Target, a peptidase S9 prolyl oligopeptidase catalytic domain-containing protein from Bradyrhizobium: MRQIIFSMVVVLSFSSAHAEMVKIPWHTSAQSSPWIPGNDYIDGWTKNFMDGTIEEKRKVKAEGELQADMMRPQGAKGLIPFVIMLHGCDGFGRVEKKWGRDYGGRLVGAGYGVLLLDSFGSRGLGPDGVCADPSQLTWARRRADDAYAALDWLIGQKIADPKQVYVLGRSNGATTTLIIMNRAIGDLHEHMFAGGFAMQPSCYLMKSVEFYAPVHLFLAEKDEATSPVLCGQMAESKRSIPVKSVLWKEANHSFEDHEPIHVFHGYHVGYNAAAAEGTIKAIISVLNEAKKAQN

Starting minibinder, 78 residues: MSEGFEEMKKLRSIKELKEYLEENNKDLLKVLDKYLEENDVKPEDVNYIDFQFMLGSFPEYVYADYPEDEDVFKFIFE

Co-folded model of the target and the binder:
């Protein structure tokens, strides 16, 4: 069957795969949700977030719309596998959009739909977002609800295969990915992710977390922001579904950003070509193997 | 608006936090020490964003984000 298509597609001009802006309704769950089950020290703390009491008392909006950029393979038909991409603590500006186009373009080229989810733009959070603020934890938790709203939207639009929707996050979005993949969080939702890819997450509170599907970590050896040591320890913890990790030698935090090494909020960040390319190749390899298992 | 929470936002490490809490909130220092011991967390393994996440989980910081509700603070500490 493959040779017929090659004869008919004589390298004709074709439209570039542009991101399509979409609006995704979200709402804050008023239901309690455990943040990190089995950590008794934190469980009382997590109950406040789970009850929604803190968010209600801050007079934050309980519902609204998120913007997202959607990209799909040219000529995609029926339900396809999808990756929801989660930006870092600084929001969805020039650097984060470039990461989305670069990694998103690679994923689209490999046959995956991509949704670049902007958690901060509709909320008025600027270029520094939450990067120098302890509210990063609160936002990582809120963004888990955003990702599940995006999952529900993709399924409801009948464009994503419900069994093959993945999440890929960087930095704050990577920590959100770990929160999303927590079994106790996933059990609160009708639909669940098939797996998660976390680039330089914080693993500080994750050692005892059980995940409901495969989680993959991509770590930077020189990371001064999110500890590769804590993440290594978390990945070695005994679990029913193992966590896999890759540690990129000589890489700094934000190694996927095409920026020279520089200081950002008191820590070094910047590009590492081997880490950036190796990470997207590894992600696509995992996705492709999972797709084969479906056939 | 608490001056204590604004000072805690300037801290960058567990060592600095322990020094601050020793002088300003020994009860919260006990909570921190218990957490570190129970989870086998070495202070030197806690990098800047990990530290911010830890601060964001502390009852004192959460109360500062929600100053209208003293019940949140009381609930967390009891």
């Amino acid at each position: 069957m493959r040779q017929i298509i090659f004869s008919m597609v004589v390298v004709l001009s074709f439209s570039s795969a542009h991101a399509e802006m979409v609006k995704i309704p979200w709402h804050t769950s008023a239901q309690s949700s455990p943040w990190i089950p089995g950590n008794d020290y934190i469980d009382g703390w997590t109950k406040n977030f789970m009850d929604g009491t803190i968010e209600e008392k801050r007079k934050v909006k309980a519902e609204g719309e998120l913007q997202a950029d959607m990209m799909r393979p040219q000529g995609a038909k029926g339900l396809i596998p999808f990756v929801i991409m989660l930006h870092g603590c600084d929001g969805f500006g020039r650097v984060e959009k470039k990461w989305g186009r670069d990694y998103g373009g690679r994923l689209v080229g490999a046959g995956y739909g991509v949704l670049l989810l902007d958690s901060f733009g509709s909320r008025g959070l600027g270029p520094d977002g939450v990067c120098a603020d302890p509210s990063q934890l609160t936002w990582a938790r809120r963004r888990a609800d955003d990702a599940y709203a995006a999952l529900d939207w993709l399924i409801g639009q009948k464009i994503a295969d419900p069994k093959q929707v993945y999440v890929l996050g960087r930095s704050n979005g990577a920590t959100t990915t770990l929160i999303i993949m927590n079994r106790a969080i996933g059990d609160l939702h009708e639909h669940m992710f098939a797996g998660g890819f976390a680039m330089q997450p914080s693993c500080y509170l994750m050692k005892s977390v059980e995940f409901y599907a495969p989680v993959h970590l991509f770590l930077a050896e020189k990371d001064e922001a999110t500890s590769p040591v804590l993440c290594g320890q978390m990945a070695e913890s005994k679990r029913s579904i193992p966590v896999k990790s890759v540690l990129w030698k000589e890489a700094n935090h934000s190694f996927e950003d095409h920026e020279p090494i520089h200081v950002f909020h008191g820590y070094h960040v910047g590009y590492n070509a081997a880490a950036a390319e190796g990470t997207i190749k590894a992600i696509i390899s995992v996705l492709n193997e999972a797709k084969k298992a479906q056939n | 608006m608490s001056e204590g929470f604004e000072e805690m936002k300037k801290l960058r490490s567990i060592k600095e936090l322990k020094e601050y809490l020793e002088e300003n909130n020994k009860d919260l220092l006990k909570v921190l020490d218990k957490y570190l011991e129970e989870n086998d967390v070495k202070p030197e393994d806690v990098n800047y964003i990990d530290f911010q996440f830890m601060l964001g989980s502390f009852p004192e910081y959460v109360y500062a984000d929600y100053p209208e509700d003293e019940d949140v603070f009381k609930f967390i500490f009891e």

The site includes target residues 132–140, Ser202 to Leu205, and the loop from Asp223 to Ser227. The binder meets it chiefly with helix 4 and the preceding loop. Every structure and binding effect described here is computed rather than measured. Each round mutates the best design so far, called the parent, which changes only where stated.

In round 1, N39G+M54Y+E68G is predicted to reduce binding sharply, and no reliable complex emerges. In the parent, Met54 in helix 4 rests against target Tyr204, while Asn39 in helix 3 and loop residue Glu68 only graze target lysines. A bulkier tyrosine may crowd the interface, or glycine may loosen helix 3, but the effects cannot be separated.

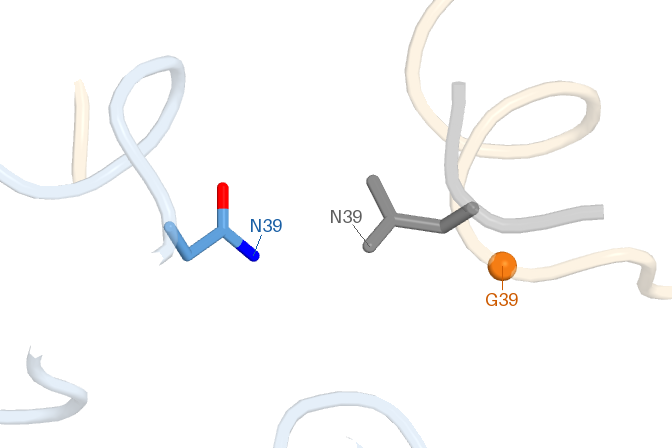
N39G laid onto the parent's pose near target Asn39, with the old side chain gray, the new one orange and the target blue. Throughout, dashed lines are the polar contacts of just the one model drawn; a bond that most other predictions lack is treated as absent in the text.

In round 2, the I49A variant loses predicted affinity. Binder Ile49, early in helix 4, contacts target Ala225, Thr226 and Tyr267. Alanine keeps the backbone hydrogen bond and contact with Ala225 but loses the others. The binder shifts, and its Lys9 gives up a salt bridge to target Asp133. The branched side chain probably helps seat the helix.

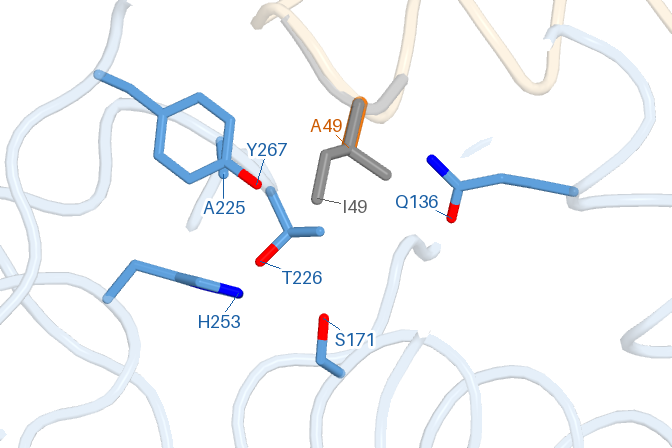
I49A with target Ala225, Thr226 and Tyr267.

Introduced in round 3, L32P+N47R+F58E is a major setback for modelled binding, leaving the binder's placement uncertain. The parent's loop residue Asn47 hydrogen-bonds to the backbone of target Asp223 and lies along residues 224–227, where arginine may not fit. Binder Leu32 and Phe58 have little or no target contact, so a helical proline or a new charge could instead disturb the fold.

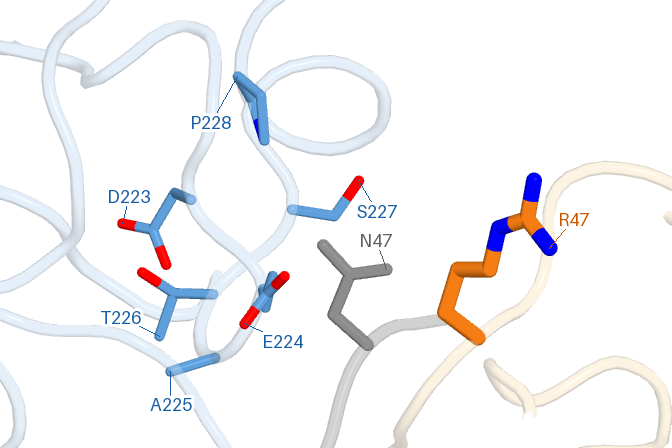
N47R laid onto the parent's pose beside target Asp223 to Pro228.

The round 4 variant, N47F+Y66R+V72A, is predicted to bind far less tightly than the parent and has no dependable pose. Phenylalanine lacks the hydrogen-bonding amide of binder Asn47. Also replaced are the binder's loop residue Tyr66, which bonds to target Arg142, and its helix 5 residue Val72, which touches target Ile54. Any of these changes could contribute.

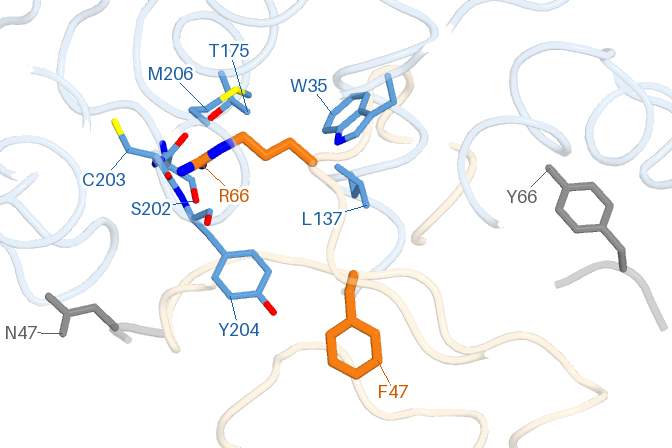
N47F+Y66R laid onto the parent's pose, with target Trp35, Leu137, Ser202 and Tyr204.

Adding N47Q+E68W+I76H in round 5 is expected to make binding much weaker, again without a trustworthy complex. Glutamine carries the amide one carbon farther out, possibly spoiling the bond to target Asp223. Binder Glu68 and Ile76 scarcely engage the target, so contacts say little about their share.

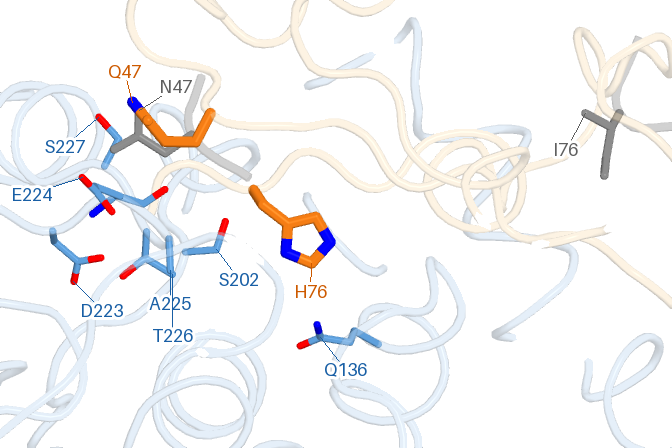
N47Q+I76H laid onto the parent's pose, with target Asp223 to Ser227.

In round 6, N47G does not appreciably alter predicted binding. Glycine loses the bond to target Asp223 and only skims that loop, while binder Ser57 gains contact with target Tyr204. The asparagine side chain thus appears dispensable. If position 47 contributes to the earlier losses, added bulk is a likelier cause than a missing bond.

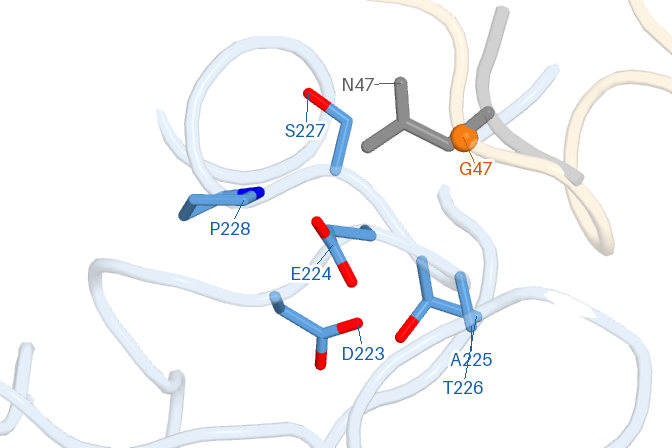
N47G beside target Asp223 to Pro228.

In round 7, the Y61S variant gains predicted affinity and becomes the parent. Binder Tyr61, in helix 4, hydrogen-bonds to target Asp133 and Ser135 and touches Pro134, whereas serine makes no lasting contact. The binder repositions: its Tyr35 trades packing for a hydrogen bond to target Tyr204, its Asn39 meets target Leu205, and its Asp40 forms a salt bridge with target Lys207. Despite its contacts, the large ring may hold the binder in a poorer orientation.

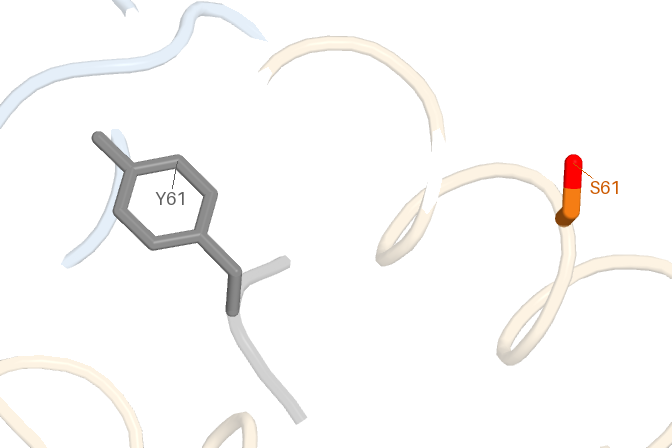
Y61S, with the old binder laid onto the new pose.

Introduced in round 8, M1F+Y35F+E60Y is a large setback for computed binding, with no convincing placement. Phenylalanine at binder position 35, in helix 3, lacks the hydroxyl for bonding to target Tyr204, a plausible but unisolated cause. In the parent, Met1 only brushes the target and Glu60 has no regular partner there.

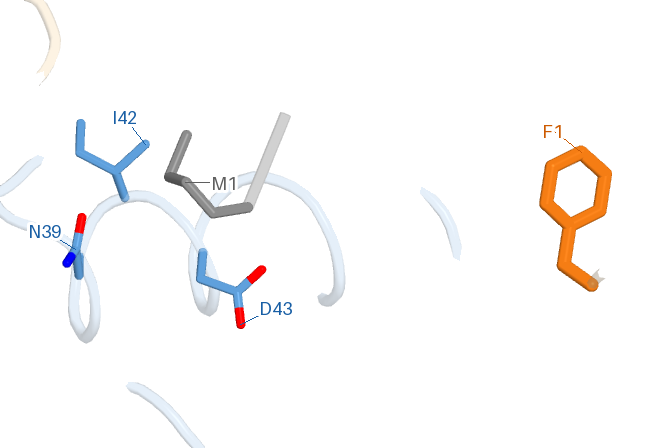
M1F laid onto the parent's pose near target Asn39, Ile42 and Asp43.

The round 9 variant, Q52L+S57D+E70P, is predicted to bind more tightly than the parent and replaces it. In binder helix 4, Gln52 touches target Asp133, whereas leucine also covers Ala132 and Pro134, which suit a nonpolar neighbor. Binder Asp57 lies loosely near target Arg141, which gains a salt bridge with binder Glu60. Pro70, in binder helix 5, stays off the interface. Packing and charge complementarity may both help.

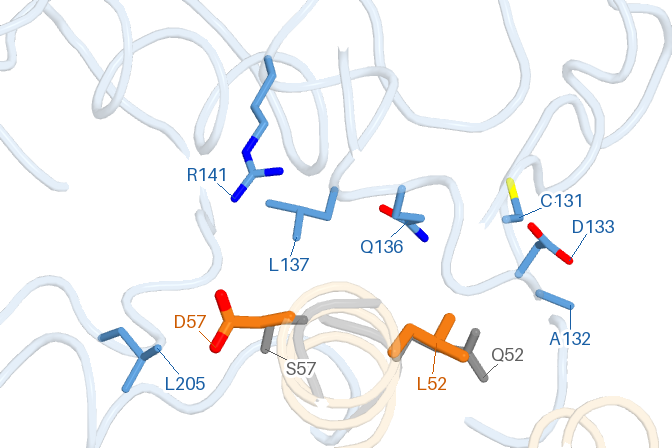
Q52L+S57D with target Ala132, Asp133, Leu137 and Arg141.

Adding D50L+L55Q+D57N in round 10 is expected to make binding far weaker, and the pose is unresolved. All lie in helix 4. Leucine cannot reproduce the hydrogen bonds from binder Asp50 to target Ser202 and the Ser227 backbone. Glutamine makes the contact with target Pro134 more polar, and asparagine removes a charge near target Arg141. Each is a plausible cost.

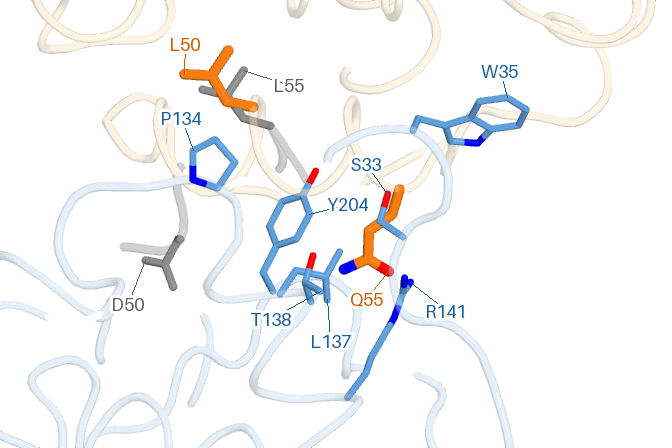
D50L+L55Q laid onto the parent's pose, with target Pro134, Leu137, Arg141 and Tyr204.

In round 11, I49P greatly reduces predicted binding. Proline touches target Ala225 and Tyr267, but it has no amide hydrogen, and the backbone bond to Ala225 disappears. The binder shifts and loses its Lys9 salt bridge. Together with I49A, this suggests that both backbone and side chain matter here.

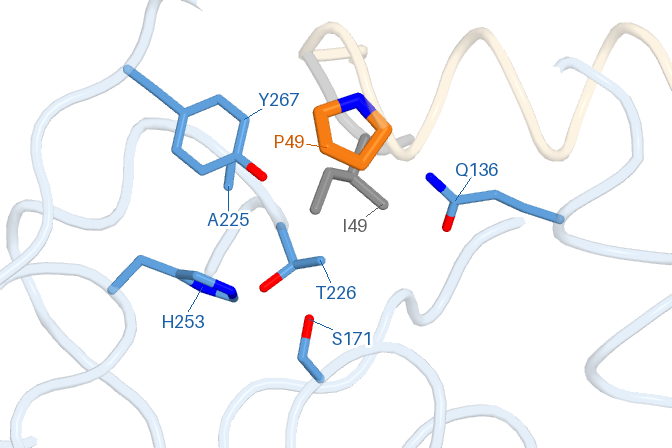
I49P with target Ala225, Thr226 and Tyr267.

In round 12, the D45Y variant roughly keeps its predicted affinity. Either residue in this binder loop bonds through its backbone to target Ser227 and contacts Val229 and Leu230, which may explain the tolerance. Packing replaces the hydrogen bond to target Gln233, and the binder's Glu60 salt bridge is lost without evident net cost.

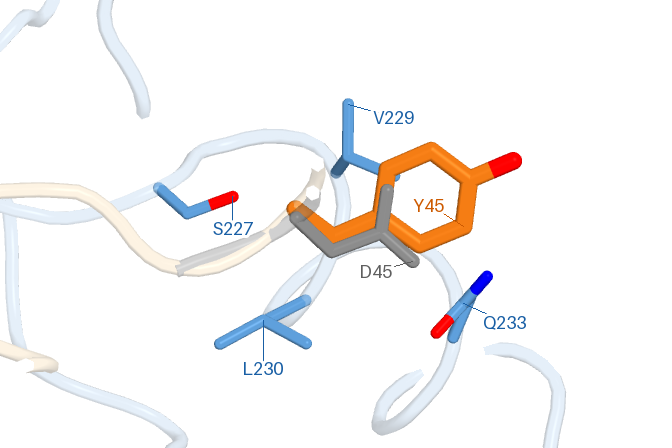
D45Y with target Ser227, Val229, Leu230 and Gln233.

Introduced in round 13, P59A+Y63E+D65N is an improvement for modelled binding and is carried forward. In helix 4, binder Tyr63 lies against target Trp35 and Phe49, whereas glutamate merely grazes target Tyr41. Binder Ala59 and Asn65 make no persistent contact, while its Asp50 gains one with target Thr226. These contacts do not clearly explain the gain, though removing a proline may steady the helix.

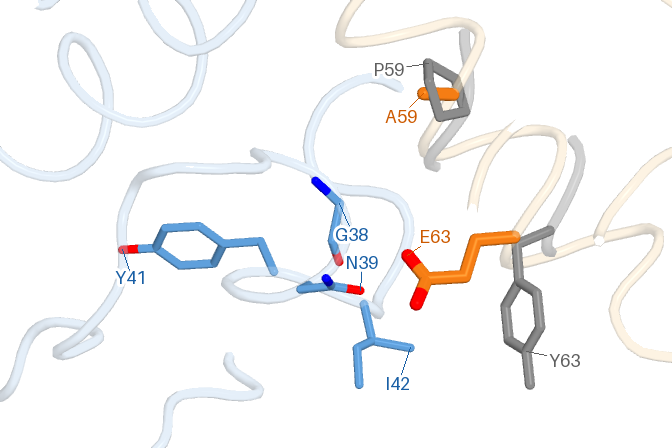
Y63E+P59A, with the old binder laid onto the new pose, near target Tyr41 and Ile42.

The round 14 variant, L52Q+E60L+E63Y, is predicted to bind much less tightly than the parent and yields no credible complex. It removes the leucine beside target Pro134 and the charge paired with target Arg141. Binder Gln52 and Tyr63 both occur in earlier parents, which casts suspicion on E60L without isolating it.

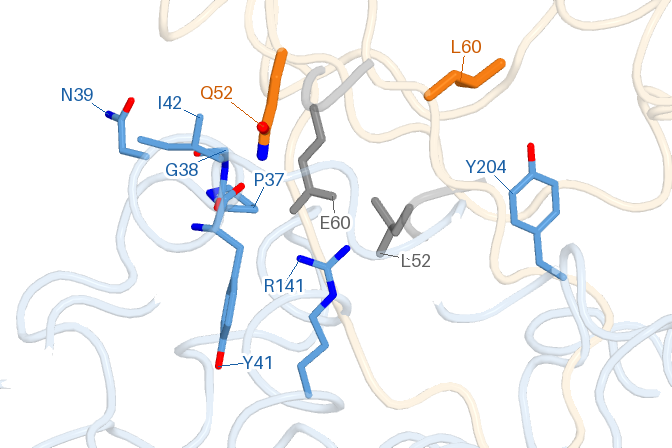
L52Q+E60L laid onto the parent's pose, with target Tyr41, Arg141 and Tyr204.

Adding D45M+L55I+F77Y in round 15 is expected to make binding weaker. Binder Met45 makes the same contacts as the tolerated tyrosine, and Tyr77 in helix 5 stays off the interface. Binder Ile55 still meets target Pro134, but binder Lys9 loses both Pro134 and Asp133. Isoleucine's different branching may disturb this patch.

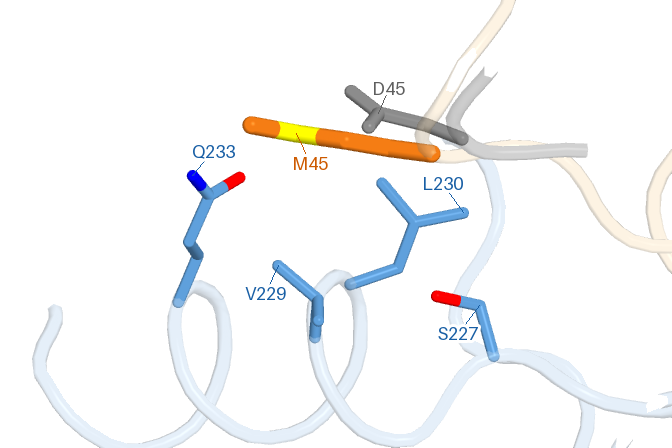
D45M with target Ser227, Val229, Leu230 and Gln233.

In round 16, M54A+D57S+D71N strongly reduces predicted binding. Binder Ala54 still reaches target Tyr204, Ser57 settles against target Leu137, and Asn71 in helix 5 finds no partner. The pose moves, costing the binder its Lys9 contacts and its Tyr35 hydrogen bond. Losing methionine's bulk may drive that movement, although the mutation is not tested alone.

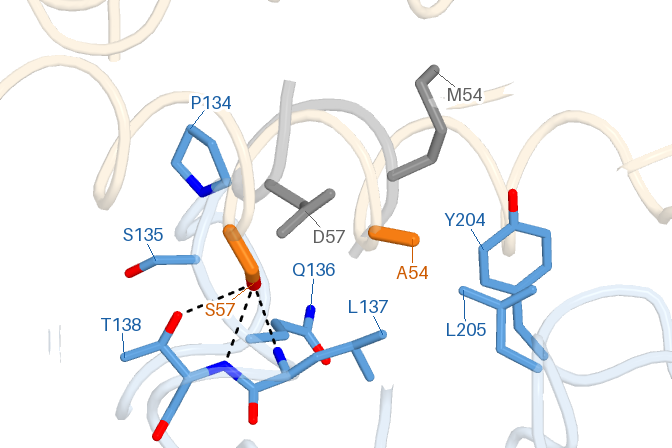
D57S+M54A with target Leu137, Tyr204 and Leu205.

In round 17, the N39W+D50G+E60D variant loses much of its predicted affinity. Binder Trp39 retains contact with target Leu205 and adds Gly38, but binder Gly50 forfeits the bonds to target Ser202 and Ser227. The shorter Asp60 no longer pairs with target Arg141. Since round 12 tolerates losing that bridge, D50G is the likelier cause.

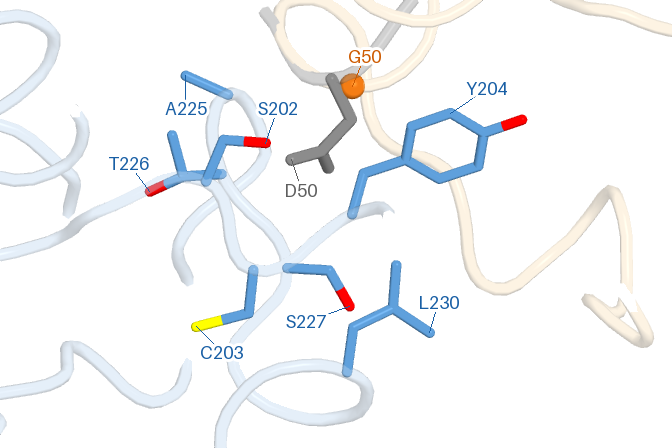
D50G with target Ser202, Thr226, Ser227 and Leu230.

The best design is the round 13 variant, which carries Q52L+S57D+P59A+Y61S+Y63E+D65N+E70P. It is predicted to bind far better than the start, and its interface is modelled with confidence.

Final sequence: MSEGFEEMKKLRSIKELKEYLEENNKDLLKVLDKYLEENDVKPEDVNYIDFLFMLGDFAESVEANYPEDPDVFKFIFE

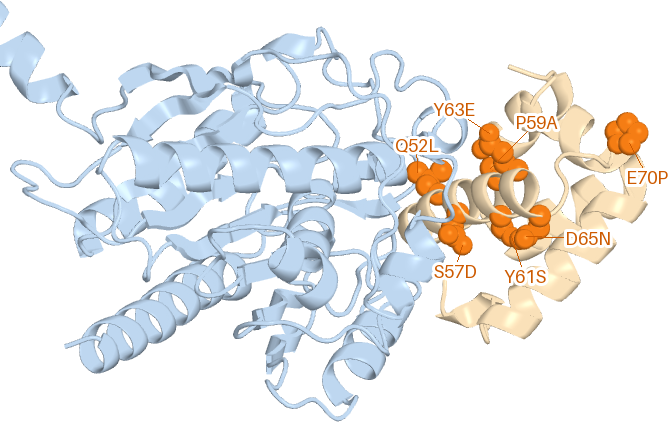
The final complex, with the target pale blue, the binder pale orange and side chains that differ from the start as orange spheres.

The predictions favor a binder anchored by the start of helix 4, with backbone bonds from Tyr48 and Ile49 to the target's Glu224–Ala225 segment and a sizeable hydrophobic side chain at 49. Combined mutations suggest, less directly, aspartate at 50 for target Ser202 and Ser227, leucines at 52 and 55 around target Pro134, and methionine at 54 against target Tyr204. Binder Phe53, never mutated, sits among target Gln136, Leu137, Ala140 and Thr175. Around this core, binder Lys9, Tyr35 and Glu60 supply polar partners for target Asp133, Tyr204 and Arg141, respectively. The binder loop tolerates tyrosine at 45 or glycine at 47, and position 61 does better with serine than tyrosine. The predictions disfavor proline or alanine at 49 and, more tentatively, loss of the carboxylate at 50 or extra bulk at 47.